# Minibinder mutants against a bacterial nucleotidyl transferase domain protein

The target is a bacterial polymerase nucleotidyl transferase domain-containing protein.

Target sequence: MSKVKLQDWISDRIKATPEQIAEYCDRWKITEFALFGSVLRDDFRPDSDIDVLVTFALDRDLTLNSYIKMQEEIEALFKRDVDLVHKQYLKNPFRRHEILKTQQVIYAIRES

Starting minibinder sequence: SEAERAYAELMRYARRFGVPEEDVRRIIEEQDLALLLNTSDRLGENGLIFEKAMLRFYEALQRQ

Here is the predicted structure of the unmutated complex.
């Protein structure tokens, strides 16, 4: 069962379907996928990066090679630069607060 | 070469943002993803710039 909630105007901006996002998340063991930043605001431009916050199912040992592949795949999907932020590594308190306050979760599954 | 130019740009950002050369070296030589991501978080808004410069360097190395 799909866990994606994606408004049409956001889908048009990121050029991706709910099914594509779910497949990407399943492949990389992502349990929560959220957008933040300009993609959610009126100042989004055609050349803007897309800001994404991801949460993983487990404390996986991500390698540099897997990180490069994750980055390449999502940028190919969205057809533009993507800033992937890993929630586990988001420790700066002001940045963390602002992102979590302004994010929109578009894919989530339970892992408790 | 592409890798040499990418490395020079990476080092310009590292110096500008106060990233120790030792940390840059460790990320490159040991492929230390955790150090890369922790450094990026510490740099705040500049973290994306540094991280993408590092990735461009790795991509250029892989193409040689």
């Amino acid at each position: 069962m799909s866990k994606v909630k994606l408004q049409d105007w956001i889908s048009d901006r990121i050029k991706a379907t709910p099914e594509q996002i779910a497949e990407y998340c399943d492949r990389w063991k992502i349990t929560e996928f959220a957008l933040f930043g300009s993609v959610l605001r009126d100042d989004f431009r055609p050349d803007s990066d897309i800001d994404v916050l991801v949460t993983f199912a487990l404390d996986r040992d991500l390698t540099l090679n897997s990180y490069i592949k994750m980055q390449e795949e999502i940028e190919a999907l969205f057809k533009r630069d993507v800033d992937l932020v890993h929630k586990q590594y988001l420790k700066n308190p002001f940045r963390r607060h602002e992102i979590l306050k302004t994010q929109q979760v578009i894919y989530a599954i339970r892992e408790s | 070469s592409e890798a040499e130019r990418a490395y020079a740009e990476l080092m310009r950002y590292a110096r500008r943002f106060g990233v120790p050369e030792e940390d840059v070296r460790r990320i490159i030589e040991e492929q230390d993803l955790a150090l890369l991501l922790n450094t990026s978080d510490r740099l705040g808004e500049n973290g994306l710039i540094f991280e993408k410069a590092m990735l461009r360097f790795y991509e250029a190395l892989q193409r040689q």

Every structure and binding effect described here is a computational prediction, not a measurement.

## Lysine in place of Glu51

Is lysine in place of the binder's Glu51 affinity-enhancing, affinity-reducing or affinity-neutral?

Result: Predicted to be affinity-enhancing, so this mutant becomes the current lead. Both side chains reach from helix 4 to hydrogen-bond with target Tyr67. Lysine adds a salt bridge to target Asp83 and a hydrogen bond to the neighbouring Leu84 backbone, suggesting that positive charge suits this acidic spot.

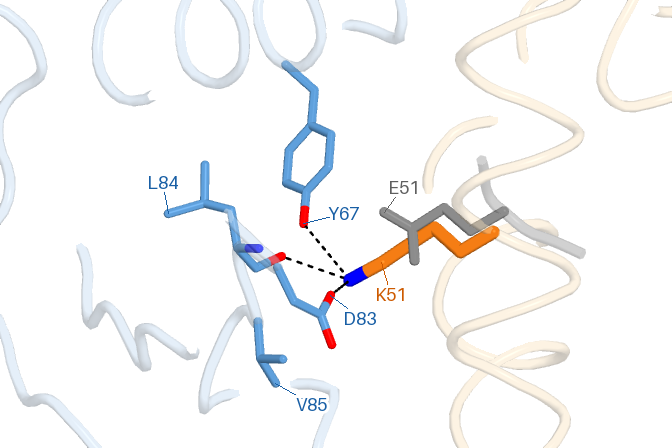
Lysine (orange) in place of Glu51 (gray), with target Tyr67, Asp83 and Leu84 in blue. Only one of the repeated predictions is pictured each time, with dashes for its possible hydrogen bonds; only those that persist from model to model count as bonds in the text.

## Glutamine in place of Glu59

Is glutamine in place of Glu59 a binding upgrade over the current lead?

Result: No, it is a predicted sideways move, and glutamate stays. On helix 4, glutamine replaces a like-charge pairing with target Glu72 by a hydrogen bond, but stops touching target Ile68. The effects may cancel.

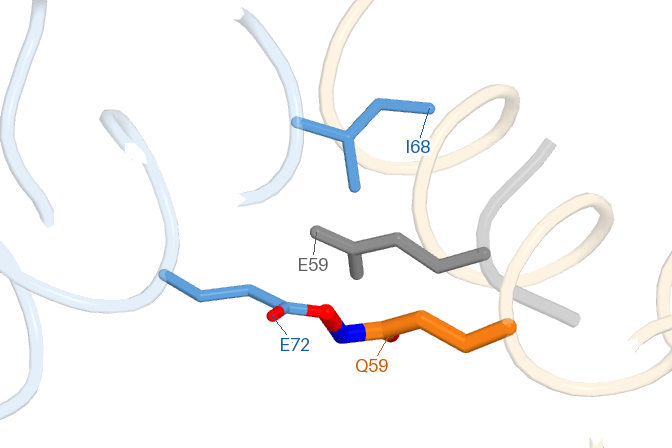
Glutamine in place of Glu59, beside target Ile68 and Glu72.

## Leucine in place of Tyr58

What does leucine in place of the binder's Tyr58 do to target engagement?

Result: Much stronger engagement is predicted, and the change is kept. Either helix 4 residue rests against target Leu64 and Ile68, so the contacts alone do not explain the gain. The smaller leucine may fit this hydrophobic patch better.

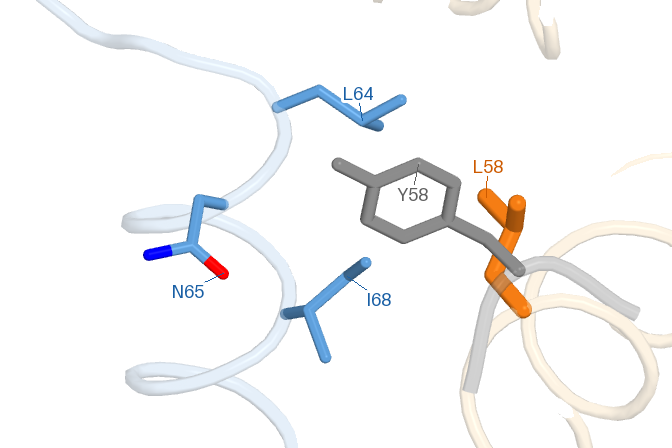
Leucine in place of Tyr58, with target Leu64, Asn65 and Ile68.

## Valine in place of Ile27, glycine in place of Leu37, isoleucine in place of Leu58

Do these three binder changes enhance affinity, reduce it or leave it alone?

Result: They sharply reduce predicted affinity and are dropped. Glycine removes the helix 3 side chain that lies against target Tyr67, His86 and Tyr89, and may also loosen the helix. Positions 27 and 58 keep their contacts, so glycine is the likeliest cause, though it is not tested alone.

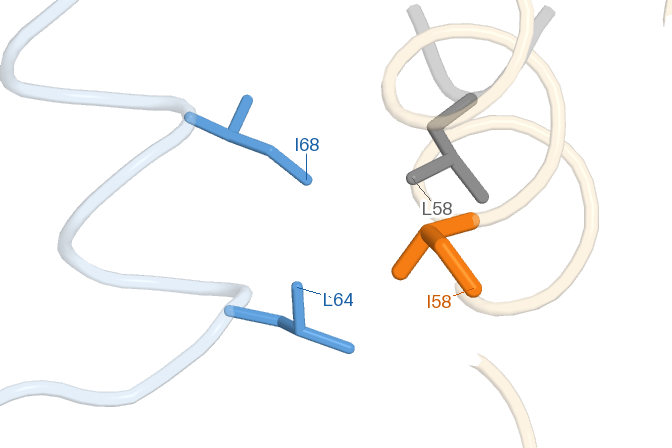
Isoleucine in place of Leu58, with target Leu64 and Ile68.

## Arginine in place of Asp41

Does arginine in place of Asp41 upgrade the current lead's binding?

Result: No, it is a large predicted downgrade. From helix 3, aspartate nestles against the target loop from Tyr89 to Asn92 and hydrogen-bonds to its backbone at Lys91 and Asn92. Arginine makes no lasting contact, probably because a long hydrogen-bond donor cannot replace a short acceptor.

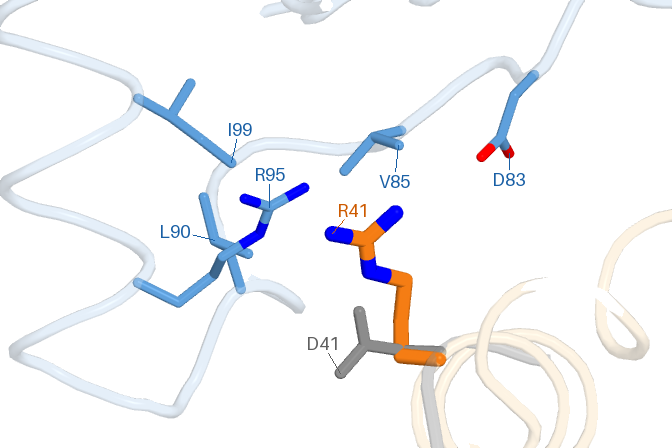
Arginine in place of Asp41, with the old binder laid onto the new pose, near target Val85, Leu90 and Arg95.

## Glutamine in place of Glu59, alongside Leu58

With Leu58 now in the binder, how does glutamine in place of Glu59 affect engagement?

Result: Stronger engagement is expected, and the change is carried forward. Here glutamate sits near two target acids, Glu72 and Glu75. Glutamine touches target Ile68 and Glu72 and presumably relieves the repulsion. The same change can thus fare differently once a neighbour changes.

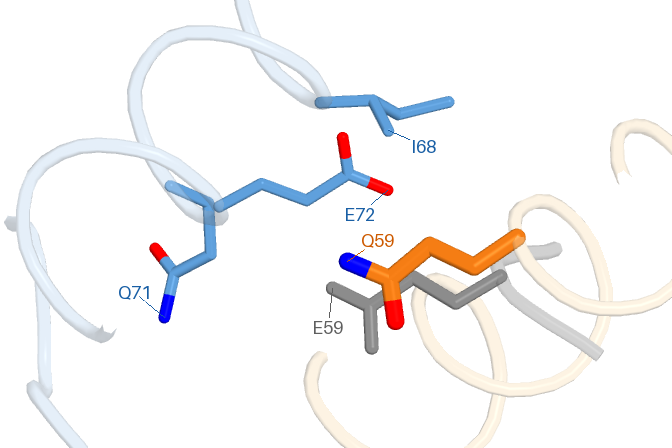
Glutamine in place of Glu59, with target Ile68, Gln71 and Glu72.

## Leucine in place of Ala34, aspartate in place of Leu36, valine in place of Gln62

Is this binder mutant affinity-enhancing, affinity-reducing or affinity-neutral?

Result: Strongly affinity-reducing in the model. Leu34 still meets target Tyr89, but Asp36 loses a faint contact with target Leu64, and Val62 loses the hydrogen bond to target Asn65. Binder Leu37, Asn38 and Gln59 also lose packing. A charge at hydrophobic position 36 may unsettle helix 3, but no change is isolated.

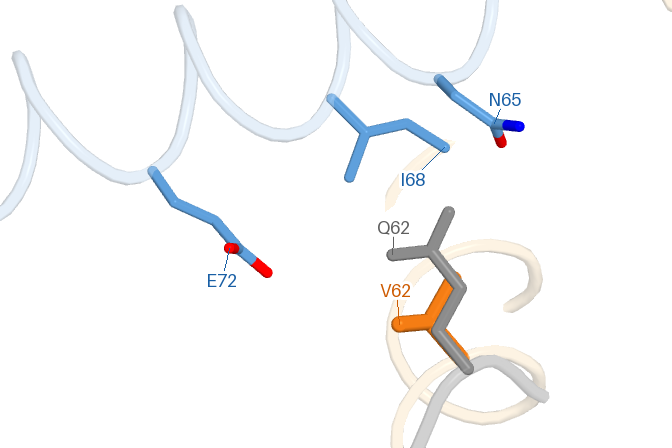
Valine in place of Gln62, with target Asn65, Ile68 and Glu72.

## Tyrosine in place of Leu37

Is tyrosine in place of Leu37 an upgrade on the current lead?

Result: No, predicted binding suffers a large downgrade. Tyrosine meets the same target residues, Tyr67, His86 and Tyr89, yet binder Asn38, Lys51 and Arg56 each lose an interaction. The bulkier ring may push the surfaces out of alignment.

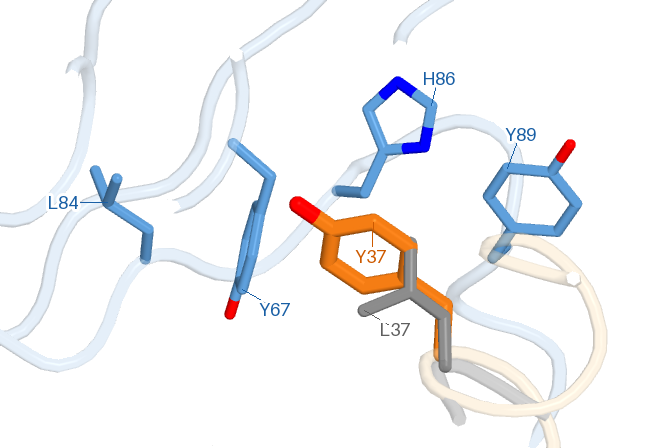
Tyrosine in place of Leu37, among target Tyr67, His86 and Tyr89.

## Tryptophan in place of Asp41

What follows for engagement with tryptophan in place of the binder's Asp41?

Result: Much weaker engagement is predicted. Tryptophan lies against target Val85, Leu90, Arg95 and Ile99 but gives up the backbone hydrogen bonds to target Lys91 and Asn92. Binder Arg56 also loses its salt bridge to target Asp81. The new packing apparently cannot compensate.

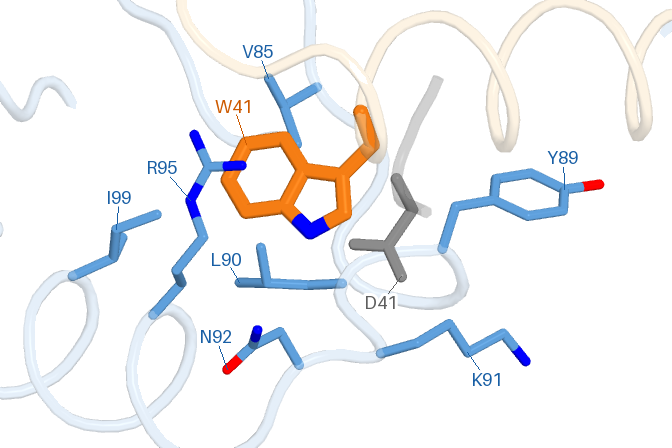
Tryptophan in place of Asp41, with target Val85, Leu90, Lys91, Asn92 and Arg95.

## Leucine in place of Ile27, phenylalanine in place of Leu36, arginine in place of Lys52

Are these binder changes together enhancing, reducing or neutral for affinity?

Result: They greatly reduce computed affinity. Phe36 presses more fully against target Leu64, and Arg52 adds target Glu75 to existing salt bridges with Asp49 and Asp81. Leu27 stays peripheral, while binder Lys51 loses its hydrogen bond to target Tyr67. These contacts do not explain so large a drop.

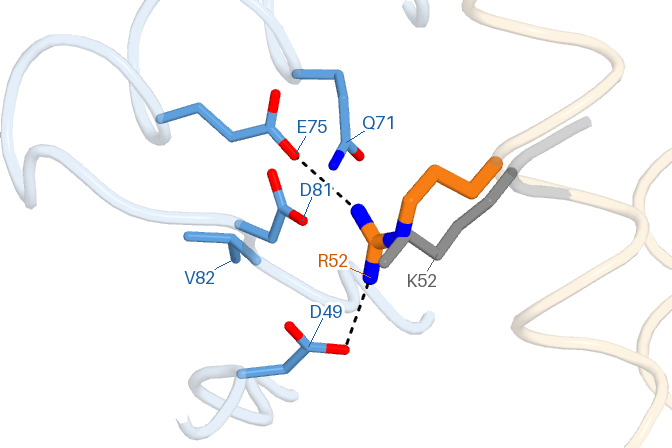
Arginine in place of Lys52, with target Asp49, Glu75 and Asp81.

## Glycine in place of Gln31, glutamate in place of Asn38, arginine in place of Gln59

Is this triple mutant a binding upgrade over the current lead?

Result: No, it is modelled as a sideways move and set aside. Arg59 gains salt bridges to target Glu72 and Glu75, while Gly31, in a loop, nearly loses touch with target Leu64. Position 38 stays against target Tyr89. Gain and loss may offset each other.

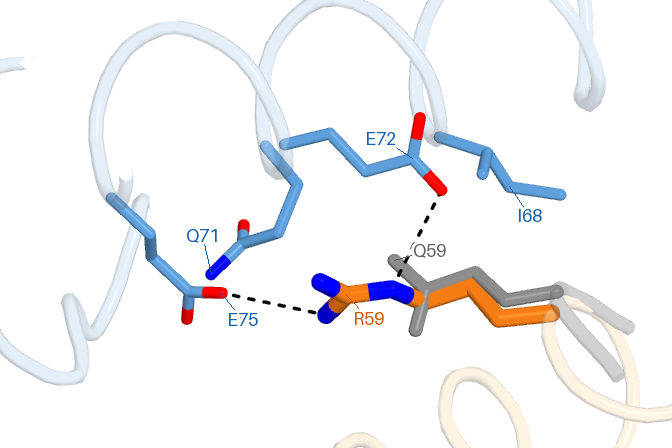
Arginine in place of Gln59, with target Ile68, Glu72 and Glu75.

## Glutamate in place of Asn38

How does glutamate in place of the binder's Asn38 affect engagement by itself?

Result: Essentially no change is predicted, and asparagine stays. Both lean from helix 3 onto target Tyr89, and the added charge forms no salt bridge. Binder Asp41 picks up contact with that tyrosine, without evident benefit.

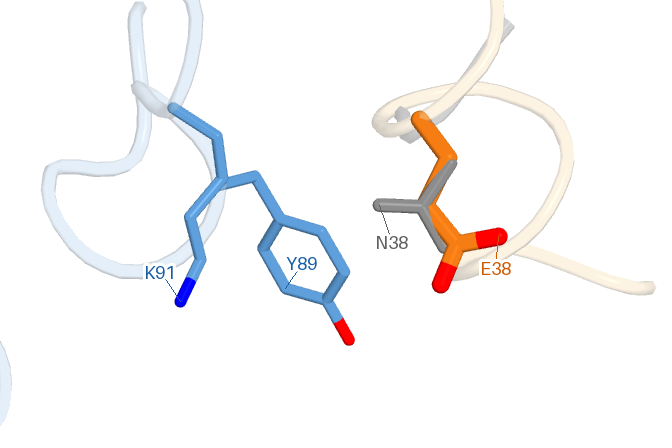
Glutamate in place of Asn38, near target Tyr89 and Lys91.

## Arginine in place of Leu37

Does arginine in place of the binder's Leu37 enhance, reduce or preserve affinity?

Result: It is predicted to reduce affinity greatly. Arginine hydrogen-bonds to target His86 but leaves target Tyr67, and binder Ala34, Asn38 and Asp41 lose packing. This aromatic cluster seems to prefer a compact hydrophobic side chain, consistent with the glycine and tyrosine mutants.

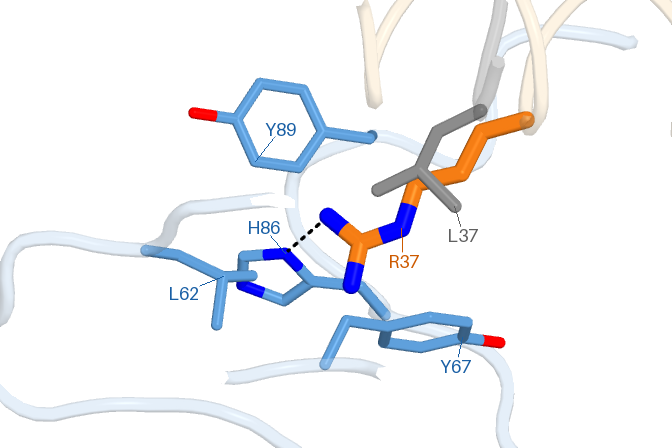
Arginine in place of Leu37, among target Tyr67, His86 and Tyr89.

## Valine in place of Ile27, lysine in place of Leu48, leucine in place of Lys52

Do these three changes upgrade the current lead's binding?

Result: Yes, they are a predicted upgrade, and all are kept. On helix 4, Lys48 retains contact with target Asp83 and adds a salt bridge to target Asp51. Leu52 gives up bridges to target Asp49 and Asp81, while binder Arg56 gains one to target Glu75. Binder Lys51 loses its bond to target Tyr67, and position 27 still only grazes target Leu64. The positive charge may be better placed, but no single change can take the credit.

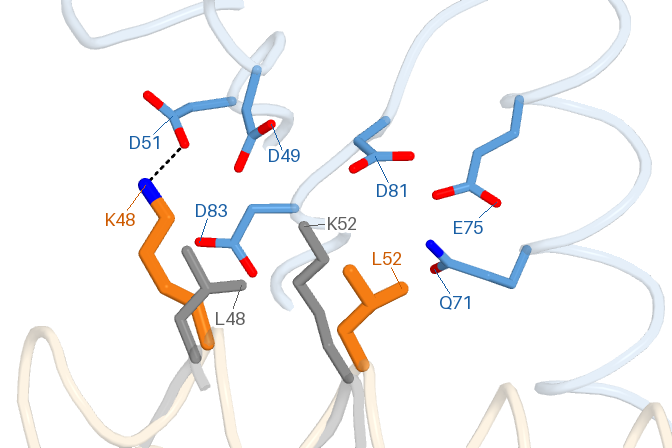
Lysine in place of Leu48 and leucine in place of Lys52, with target Asp49, Asp51, Asp81 and Asp83.

## Proline in place of Gln31

What happens to engagement with proline in place of the binder's Gln31?

Result: No real change is expected, so glutamine remains. Proline preserves the contact with target Leu64, and the loop apparently tolerates its rigid ring.

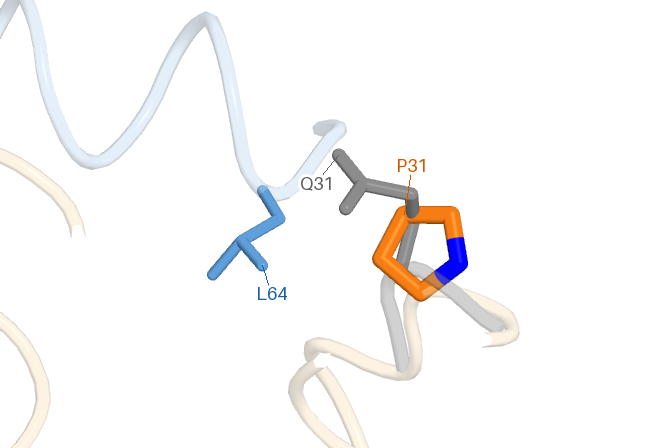
Proline in place of Gln31, beside target Leu64.

## Isoleucine in place of Ala34

Is isoleucine in place of the binder's Ala34 affinity-enhancing, affinity-reducing or affinity-neutral?

Result: Affinity-neutral by prediction, and not adopted. Both touch target Tyr89 from helix 3, and the extra hydrophobic bulk finds no new partner.

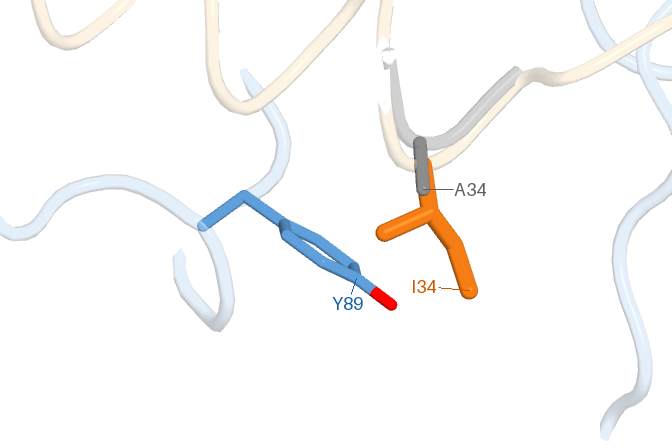
Isoleucine in place of Ala34, beside target Tyr89.

## Asparagine in place of Gln62

Is asparagine in place of Gln62 an upgrade over the current lead?

Result: No, predicted binding moves sideways, and glutamine stays. The shorter helix 4 side chain loses the hydrogen bond to target Asn65 and only brushes target Ile68, suggesting that this bond contributes little.

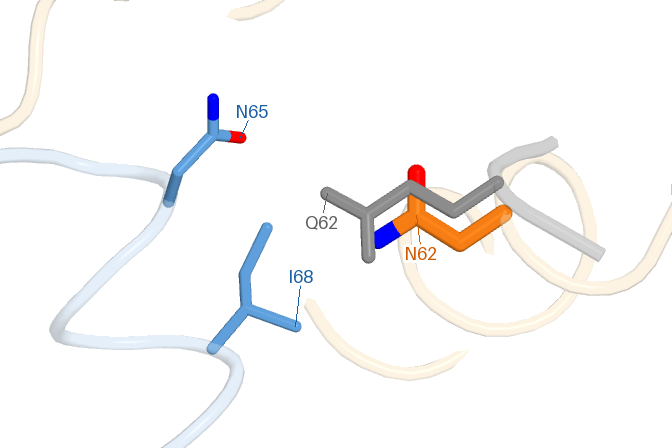
Asparagine in place of Gln62, with target Asn65 and Ile68.

## Lysine in place of Ala34

How does engagement respond to lysine in place of the binder's Ala34?

Result: Modelled engagement is about the same, and alanine is retained. Lysine touches target Tyr89 as alanine and isoleucine do, so this position appears tolerant of both size and charge.

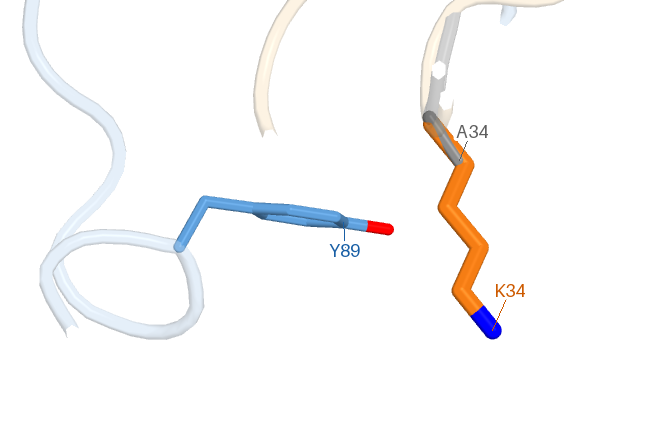
Lysine in place of Ala34, beside target Tyr89.

## The changes carried forward

The best design carries Val27, Lys48, Lys51, Leu52, Leu58 and Gln59. It ranks far above the start in predicted binding, with a confidently modelled interface.

Final sequence: SEAERAYAELMRYARRFGVPEEDVRRVIEEQDLALLLNTSDRLGENGKIFKLAMLRFLQALQRQ

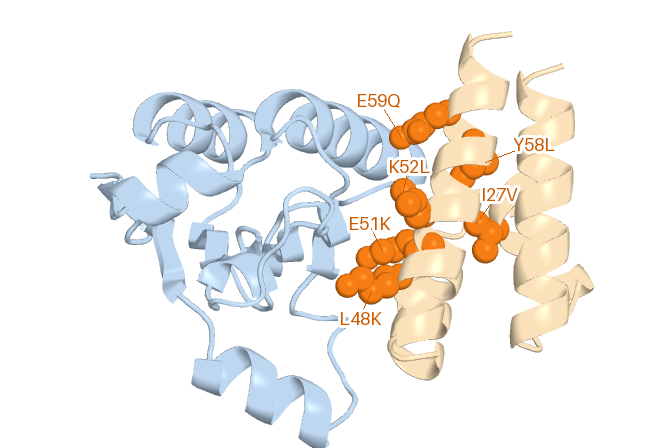
The final complex, with the target pale blue, the binder pale orange and side chains that differ from the start as orange spheres.

What does this target want from a binder?

On helix 3, the predictions favor leucine at 37 against target Tyr67, His86 and Tyr89, and aspartate at 41 to accept hydrogen bonds from the target's loop backbone. Binder Leu33 also packs broadly, though it is never varied.

On helix 4, they favor leucine at 58 against target Leu64 and Ile68, and neutral glutamine over glutamate beside it at 59. Positive side chains suit the target's acids: Lys51 pairs with target Asp83, and Lys48, tested only in combination, with target Asp51.

The predictions argue against large or positively charged replacements at 37 and 41 and, less certainly, against glycine at 37 or replacing Leu36. Binder positions 31, 34, 38 and 62 tolerate the single changes tried, and extra salt bridges alone do not guarantee better predicted binding.